# Substitutions in a nanobody against a ferredoxin domain

Our target was a (2Fe-2S) ferredoxin domain-containing protein from Sphingomonadaceae.

Target sequence: MAPQLKRVPSAWTGAVLVCGKCSKKLDGGFGKKGRAPLARMLRKIMGLKKGRKATLGVVETRCLGLCPRDAVAMIDGRAPGTWLVVPRGADVVELAARLEQERSGGAGPVDAS

Starting nanobody, numbered sequentially along the chain: QVQLQESGGGLVQPGGSLRLSCAASGFTFSDSSMRWYRQAPGEEREFVAFISPSGIYTNYADSVKGRFTISRDNGKNTLYLQMNSLKPEDTAVYFCVANIGGWTNSWGQGTQVTVSS

Backbone model:
């Protein structure tokens, strides 16, 4: 008999994984004064709600095994085969804007009909 | 249904100004990041400006920095683009774009801006 899995709905359309160890080593590194961790800045800029009500999950993970100097390893769950290294002081507004765009090449507008 | 209706386009001389508006309905406007894109004939669509749901964070294409200002009024569910010091290269159809969830964006029909002497 296969175990039953409870299913809990969420508004997440995807997930972005941010290395927690990288974030701790950087002790901030982002935002106007360089004091904000990457995941916090992403959530703030994107206006993401807490938990499963967010439209995108930004999750701090345990060590991902890539330990870049002065940067944070990050995975866009849409393209997990290519990881991102986000250097200290990177423009998080631009990064957030890119994360909200479709990843498939030069796509035109998303038809709402 | 998500609806985005641009207005305020038109013909203007180089150096002139226009203010575009985009009326939004059918989604929670204040939870959505918004963008302007433009497309000239025979060209791919080009990013112009981004504004966060709160209106606090903005970003611009290099070609428009210092000349264009994106803004929003969450009380009126309206997005704006103030375009100053217009150049012939700004001639395009301008699109209002709403992020309606994660990686899903909804596009308006566009409004034509023509900059010609």
């Amino acid at each position: 008999m296969a175990p039953q899995l409870k299913r809990v709905p969420s508004a997440w359309t995807g997930a972005v994984l941010v290395c927690g160890k990288c974030s701790k080593k950087l002790d901030g590194g982002f935002g106007k004064k360089g004091r904000a961790p990457l995941a916090r800045m992403l959530r703030k800029i994107m206006g993401l709600k807490k938990g499963r009500k967010a439209t995108l999950g930004v999750v701090e993970t345990r060590c991902l095994g890539l330990c870049p100097r002065d940067a944070v390893a990050m995975i866009d769950g849409r393209a997990p085969g290519t990881w991102l290294v986000v250097p200290r002081g990177a423009d998080v507004v631009e990064l957030a804007a890119r994360l909200e765009q479709e990843r498939s090449g030069g796509a035109g507008p998303v038809d709402a009909s | 249904q998500v609806q985005l209706q641009e207005s305020g386009g038109g013909l203007v001389q180089p150096g002139g100004s226009l203010r575009l508006s985009c009326a939004a309905s059918g989604f929670t406007f204040s939870d959505s990041s918004m963008r302007w894109y433009r497309q000239a004939p025979g060209e791919e669509r080009e990013f112009v400006a981004f504004i966060s749901p709160s209106g606090i964070y903005t970003n611009y294409a290099d070609s428009v920095k210092g000349r264009f200002t994106i803004s929003r009024d969450n009380g009126k569910n309206t997005l704006y683009l103030q375009m100053n010091s217009l150049k012939p290269e700004d001639t395009a159809v301008y699109f209002c774009v709403a992020n309606i969830g994660g990686w899903t964006n909804s596009w308006g029909q566009g409004t034509q801006v023509t900059v010609s002497s």

Every structure and binding outcome here was computed, and none was measured.

## Asn99 to Arg

Following Asn99 to Arg in CDR3, the complex showed severely impaired predicted binding. Asn99 had rested against the target's Glu100, so you might have expected a salt bridge. Instead, no reliable binding arrangement emerged, perhaps because arginine was too long.

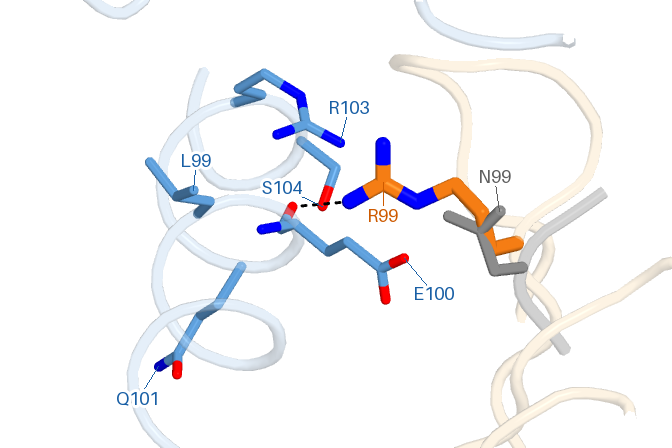
Asn99 to Arg near target Glu100 and Gln101, with the old side chain gray, the new one orange and target residues blue. Dashes in these pictures mark polar contacts in a single prediction; some don't hold up in repeat predictions, and the text doesn't count them.

## Gly101 to Asn, Trp103 to Tyr

With Gly101 to Asn and Trp103 to Tyr in place, predicted binding fell steeply. In CDR3, glycine had grazed target Thr13 and Thr55, while tryptophan lay against target Arg78. The variant's placement was uncertain, and either substitution could have been responsible.

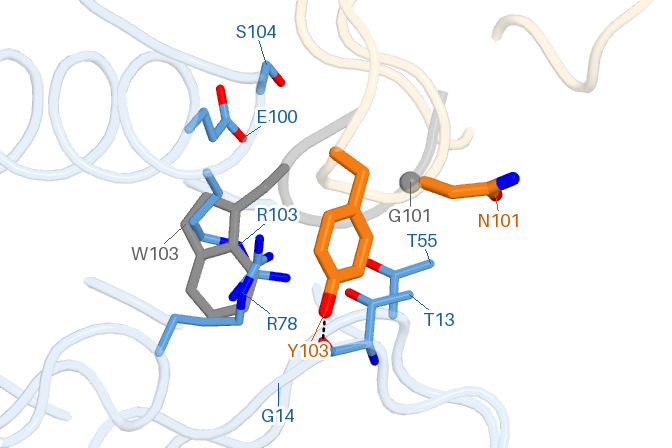
Gly101 to Asn and Trp103 to Tyr, with target Thr13, Thr55 and Arg78.

## Gly101 to Thr, Gly102 to Gln

The predicted consequence of Gly101 to Thr and Gly102 to Gln was greatly weakened binding. Both glycines had skimmed target Thr13 and Thr55. Adding side chains may have crowded the loop or restricted its backbone.

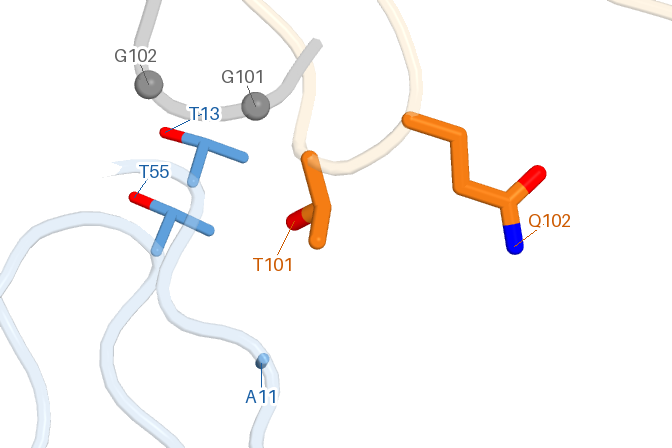
Gly101 to Thr and Gly102 to Gln, overlaid on the earlier pose beside target Thr13 and Thr55.

## Arg35 to Glu, Thr58 to Ser

The Arg35 to Glu, Thr58 to Ser variant was expected to bind far less tightly than the running best. Arg35 in CDR1 had formed a salt bridge with target Glu100 and a hydrogen bond to target Ala97's backbone; Thr58 only brushed target Val93. Charge repulsion was a plausible culprit, though not isolated.

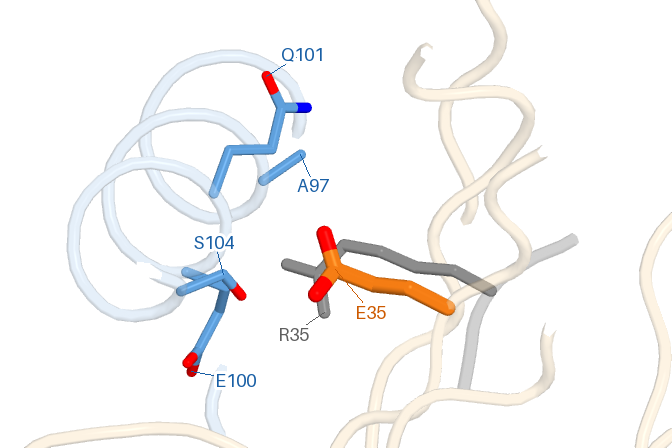
Arg35 to Glu near target Ala97 and Glu100.

## Tyr57 to Ile

Following Tyr57 to Ile in CDR2, modelled binding was badly impaired. Tyrosine had covered target Lys44, Ile45 and Val93 and hydrogen-bonded to that lysine. Isoleucine yielded no dependable complex, suggesting that hydrophobicity alone was insufficient here.

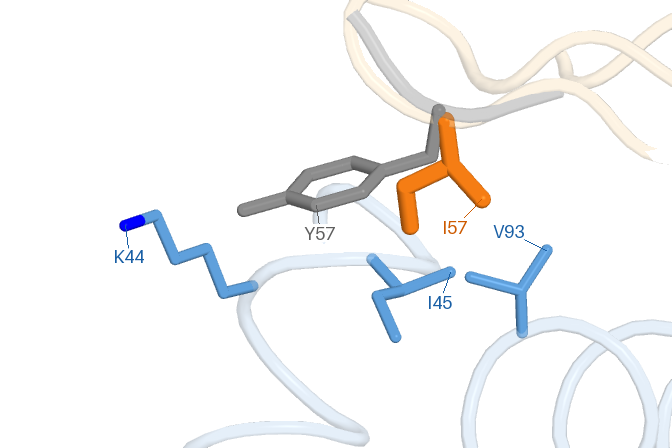
Tyr57 to Ile, overlaid on the earlier pose beside target Lys44, Ile45 and Val93.

## Thr58 to Ile, Trp103 to Tyr, Asn105 to Leu

With Thr58 to Ile, Trp103 to Tyr and Asn105 to Leu in place, predicted binding dropped sharply. Leucine could not reproduce Asn105's hydrogen bond to the backbone of target Glu100, and the ring that had met target Arg78 shrank. We could not separate the effects.

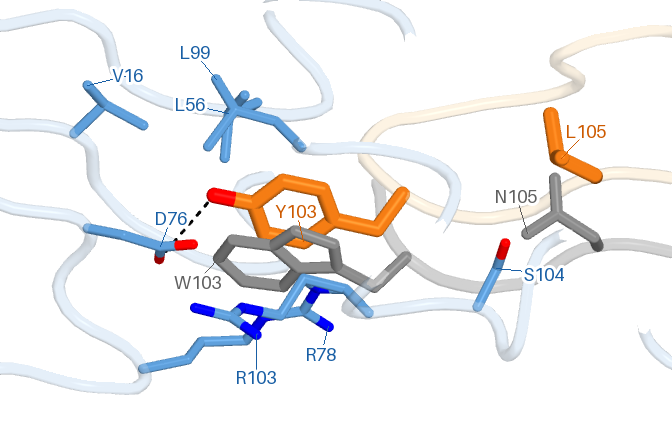
Trp103 to Tyr and Asn105 to Leu, with target Arg78, Leu99 and Ser104.

## Ser33 to Lys, Phe50 to Trp, Trp103 to Glu

The computed consequence of Ser33 to Lys, Phe50 to Trp and Trp103 to Glu was much weaker binding. The original residues had, respectively, hydrogen-bonded to target Glu100, covered target Val93 and Ala97, and leaned on target Arg78. The new charges looked complementary, yet no convincing complex formed.

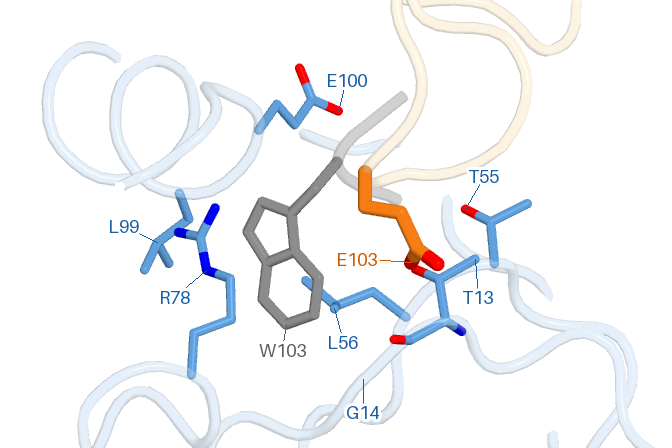
Trp103 to Glu, overlaid on the earlier pose near target Leu56, Arg78 and Leu99.

## Asn99 to Lys

The Asn99 to Lys variant was predicted to bind much less tightly than the running best. Like arginine, lysine left the nanobody without a clear placement, despite target Glu100 nearby. Fit seemed to matter more here than charge.

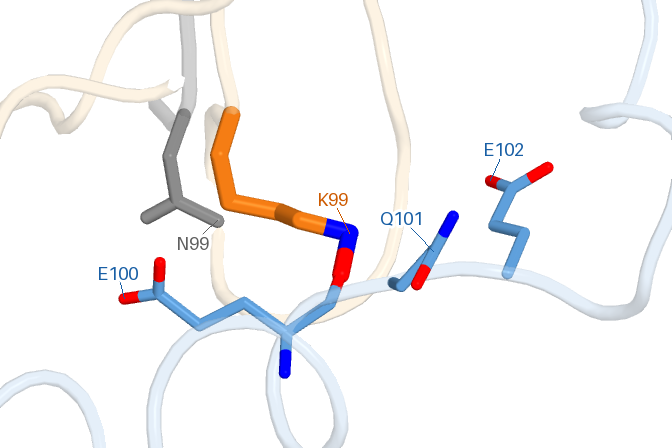
Asn99 to Lys near target Glu100, Gln101 and Glu102.

## Tyr57 to Gly, Asn99 to Arg

Following Tyr57 to Gly and Asn99 to Arg, predicted binding was heavily impaired. Glycine removed the ring that had covered target Lys44, Ile45 and Val93, but Arg99 alone had already caused a large decline, so this step said little about glycine.

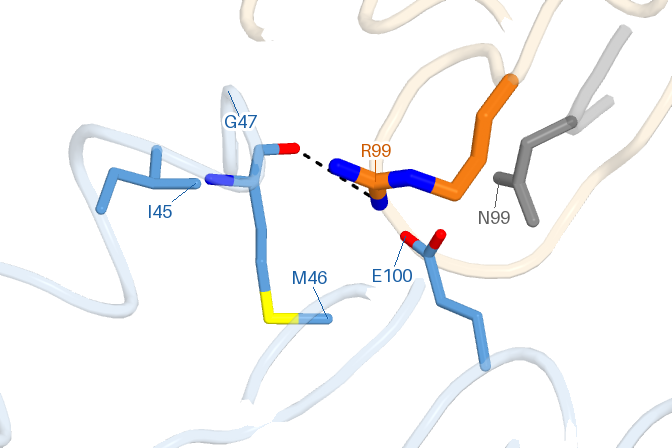
Asn99 to Arg, with target Ile45, Met46 and Glu100.

## Phe50 to Trp, Ser52 to Leu, Tyr57 to Phe

With Phe50 to Trp, Ser52 to Leu and Tyr57 to Phe in place, modelled binding fell a long way. CDR2 gained bulk near target Val93, Ala97 and Ile45, and lost a hydroxyl near target Lys44. With the pose unresolved, we could blame no single substitution.

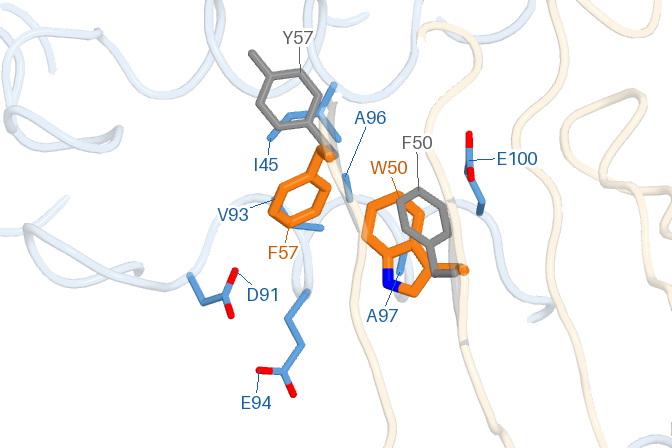
Phe50 to Trp and Tyr57 to Phe, overlaid on the earlier pose near target Ile45, Val93 and Ala97.

## Trp103 to Ser

The predicted consequence of Trp103 to Ser was drastically weakened binding. This step isolated the tryptophan: without its broad ring against target Arg78, no trustworthy pose remained. We were still on the starting design.

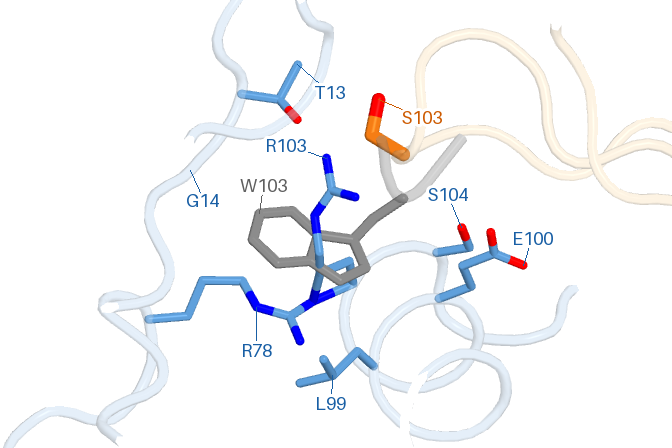
Trp103 to Ser near target Arg78, Leu99 and Glu100.

## Phe50 to Ile, Ser52 to Trp

The Phe50 to Ile, Ser52 to Trp variant was expected to bind more tightly than the running best, and replaced it. Ser52 had only grazed target Ile45. Trp52 spanned two target helices, meeting Ile45 and Met46 on one and Val93, Ala96, Ala97 and Glu100 on the other, with a hydrogen bond to that glutamate. Ile50 now touched target Glu100 and may have made room.

Notice that the pose shifted. The nanobody's Asn59 gained contact with target Ala97, while Arg35 lost its salt bridge and hydrogen bond, and framework Tyr37 lost its bond to target Gln101.

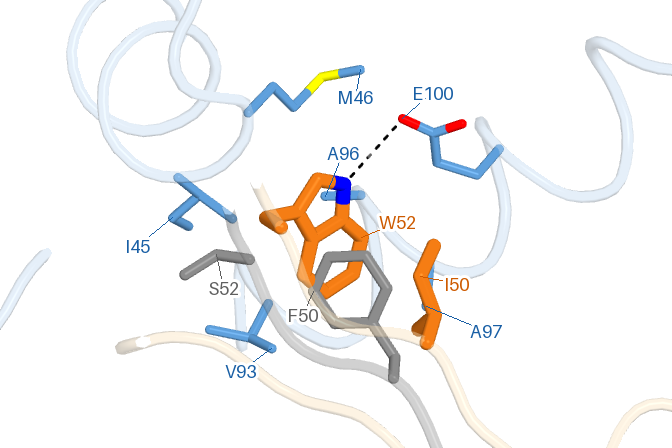
Phe50 to Ile and Ser52 to Trp, with target Ile45, Met46, Val93 and Glu100.

## Trp52 to Ser

Following the reversion of Trp52 to Ser, predicted binding was severely impaired and the pose became uncertain. Ile50 evidently could not deliver the gain without the ring bridging the target's helices. We kept Trp52.

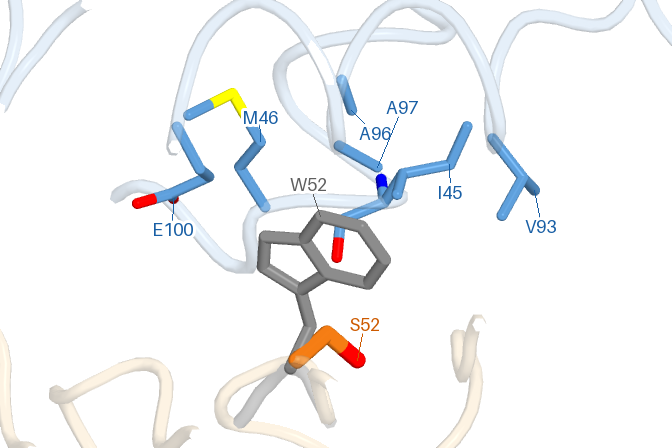
Trp52 to Ser, overlaid on the earlier pose among target Ile45, Met46, Ala96 and Glu100.

## Asn59 to Arg

With Asn59 to Arg in place, predicted binding stayed about level. This CDR2 residue traded a hydrogen bond to target Glu94 for a salt bridge but lost contact with target Ala97. The changes may have cancelled, and Asn59 stayed.

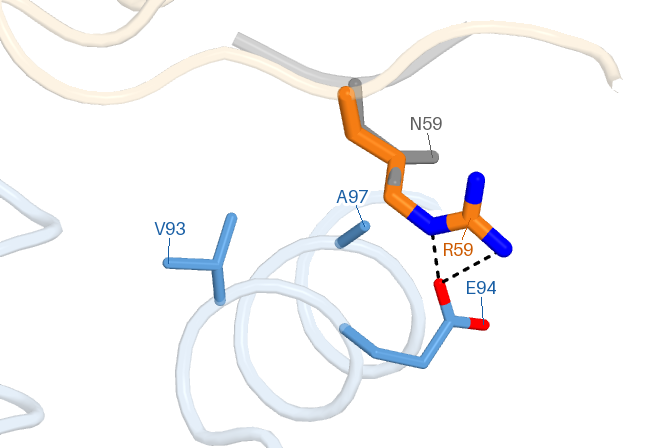
Asn59 to Arg near target Val93, Glu94 and Ala97.

## Arg35 to Asn

The modelled consequence of Arg35 to Asn was strengthened binding, giving a new running best. Since the shift, Arg35 had merely brushed target Glu100, Gln101 and Ser104, and asparagine made no lasting contact. Contacts did not explain the gain; perhaps a bulky, poorly paired charge had been costly.

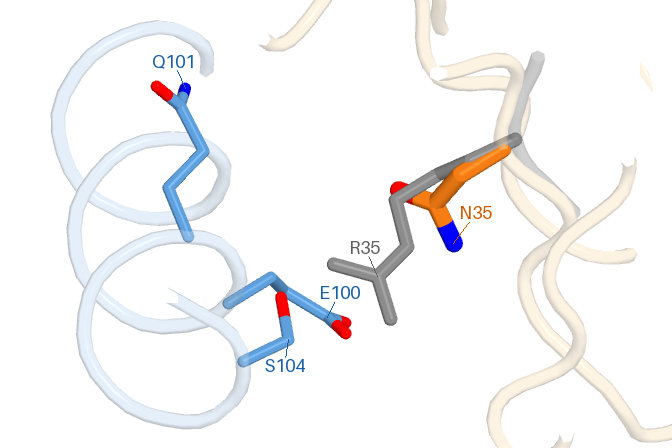
Arg35 to Asn near target Glu100, Gln101 and Ser104.

## Ser33 to Arg, Thr58 to Tyr, Asn105 to Gln

The Ser33 to Arg, Thr58 to Tyr, Asn105 to Gln variant was predicted to bind more tightly than the running best, and all three were carried forward. Arg33 replaced a hydrogen bond to target Glu100 with a salt bridge. Tyr58 still just grazed target Val93, while Gln105 gave up a hydrogen bond to target Ser104.

Elsewhere, the nanobody's Pro53 settled against target Met46, and Gly102 gained a backbone-to-backbone hydrogen bond with target Thr55. The salt bridge was an attractive explanation, but was never tested alone.

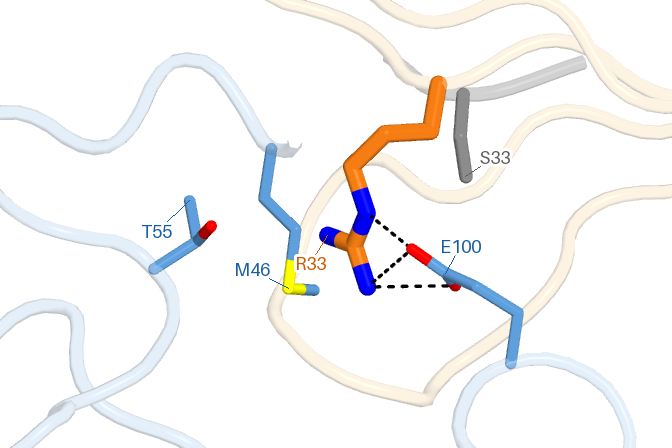
Ser33 to Arg, with target Met46, Thr55 and Glu100.

## Asp31 to Glu, Arg33 to Gln, Asn99 to Phe

Following Asp31 to Glu, Arg33 to Gln and Asn99 to Phe, predicted binding was greatly impaired. Glu31 preserved the salt bridge to target Lys49. But Gln33 lost the salt bridge to target Glu100, and Phe99 exchanged a hydrogen bond to it for contact with target Arg103. Trp52 also lost hold of target Glu100 and Val93. Dismantling the network around that glutamate probably caused the decline.

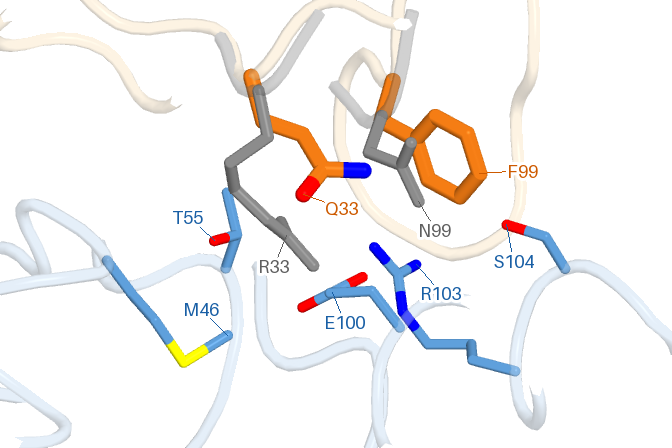
Arg33 to Gln and Asn99 to Phe near target Glu100 and Arg103.

## Trp52 to Phe, Asn59 to Glu

With Trp52 to Phe and Asn59 to Glu in place, computed binding held roughly steady, so neither was kept. Phe52 retained target Ile45, Met46 and Ala96 but lost the hydrogen bond to target Glu100, and Glu59 put like charge beside target Glu94. New contacts from Arg33 to target Met46 and from Ile50 to target Ala97 may have compensated.

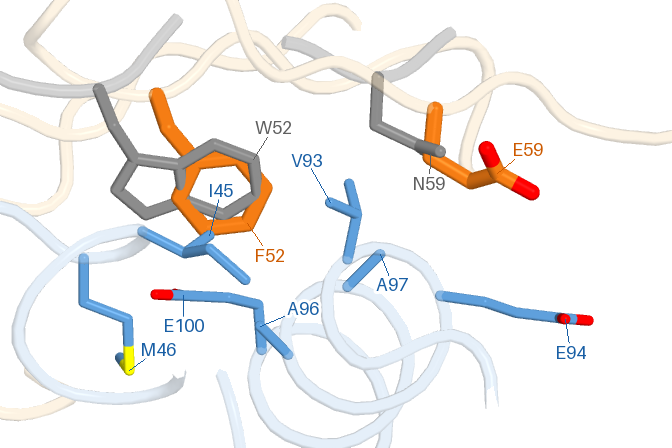
Trp52 to Phe and Asn59 to Glu, with target Ile45, Met46, Glu94 and Glu100.

## The final design and the target's preferences

The best design overall carried Arg33, Asn35, Ile50, Trp52, Tyr58 and Gln105. Its predicted binding far exceeded the starting design's, though confidence in the interface was moderate.

Final sequence: QVQLQESGGGLVQPGGSLRLSCAASGFTFSDSRMNWYRQAPGEEREFVAIIWPSGIYYNYADSVKGRFTISRDNGKNTLYLQMNSLKPEDTAVYFCVANIGGWTQSWGQGTQVTVSS

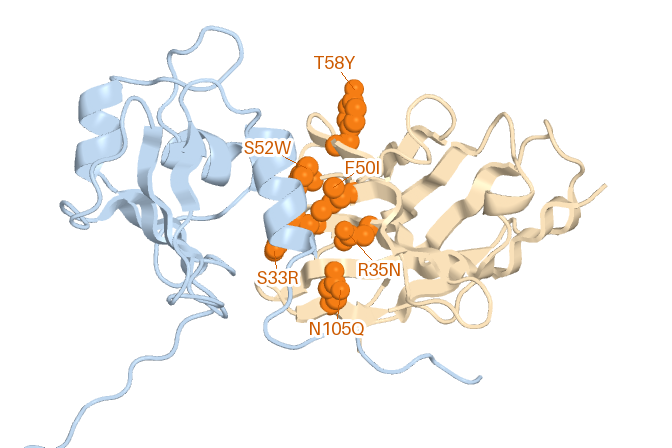
The final complex, with the target pale blue, the nanobody pale orange and substituted side chains as orange spheres.

So what did the predictions favor? First, aromatic coverage. With Ile50 beside it, position 52 needed a large side chain against the target's helices: tryptophan served, as did phenylalanine in one paired change. Tyr57 covered target Lys44, Ile45 and Val93, and Trp103 ended against target Met46, Leu56, Arg78, Leu99 and Glu100.

Second, they favored polar partners for target Glu100, supplied by Arg33, the compact Asn99 and Trp52's ring nitrogen. Asp31 paired with target Lys49, and framework Arg45 with target Asp111. Position 35 did better with a small neutral residue once the pose shifted, while position 59 appeared tolerant.

Finally, the predictions argued against shrinking Tyr57 or Trp103, against long or bulky residues at 99 and, less certainly, against replacing the glycines at 101 and 102. An opposite charge nearby was never enough reason, by itself, to expect tighter binding.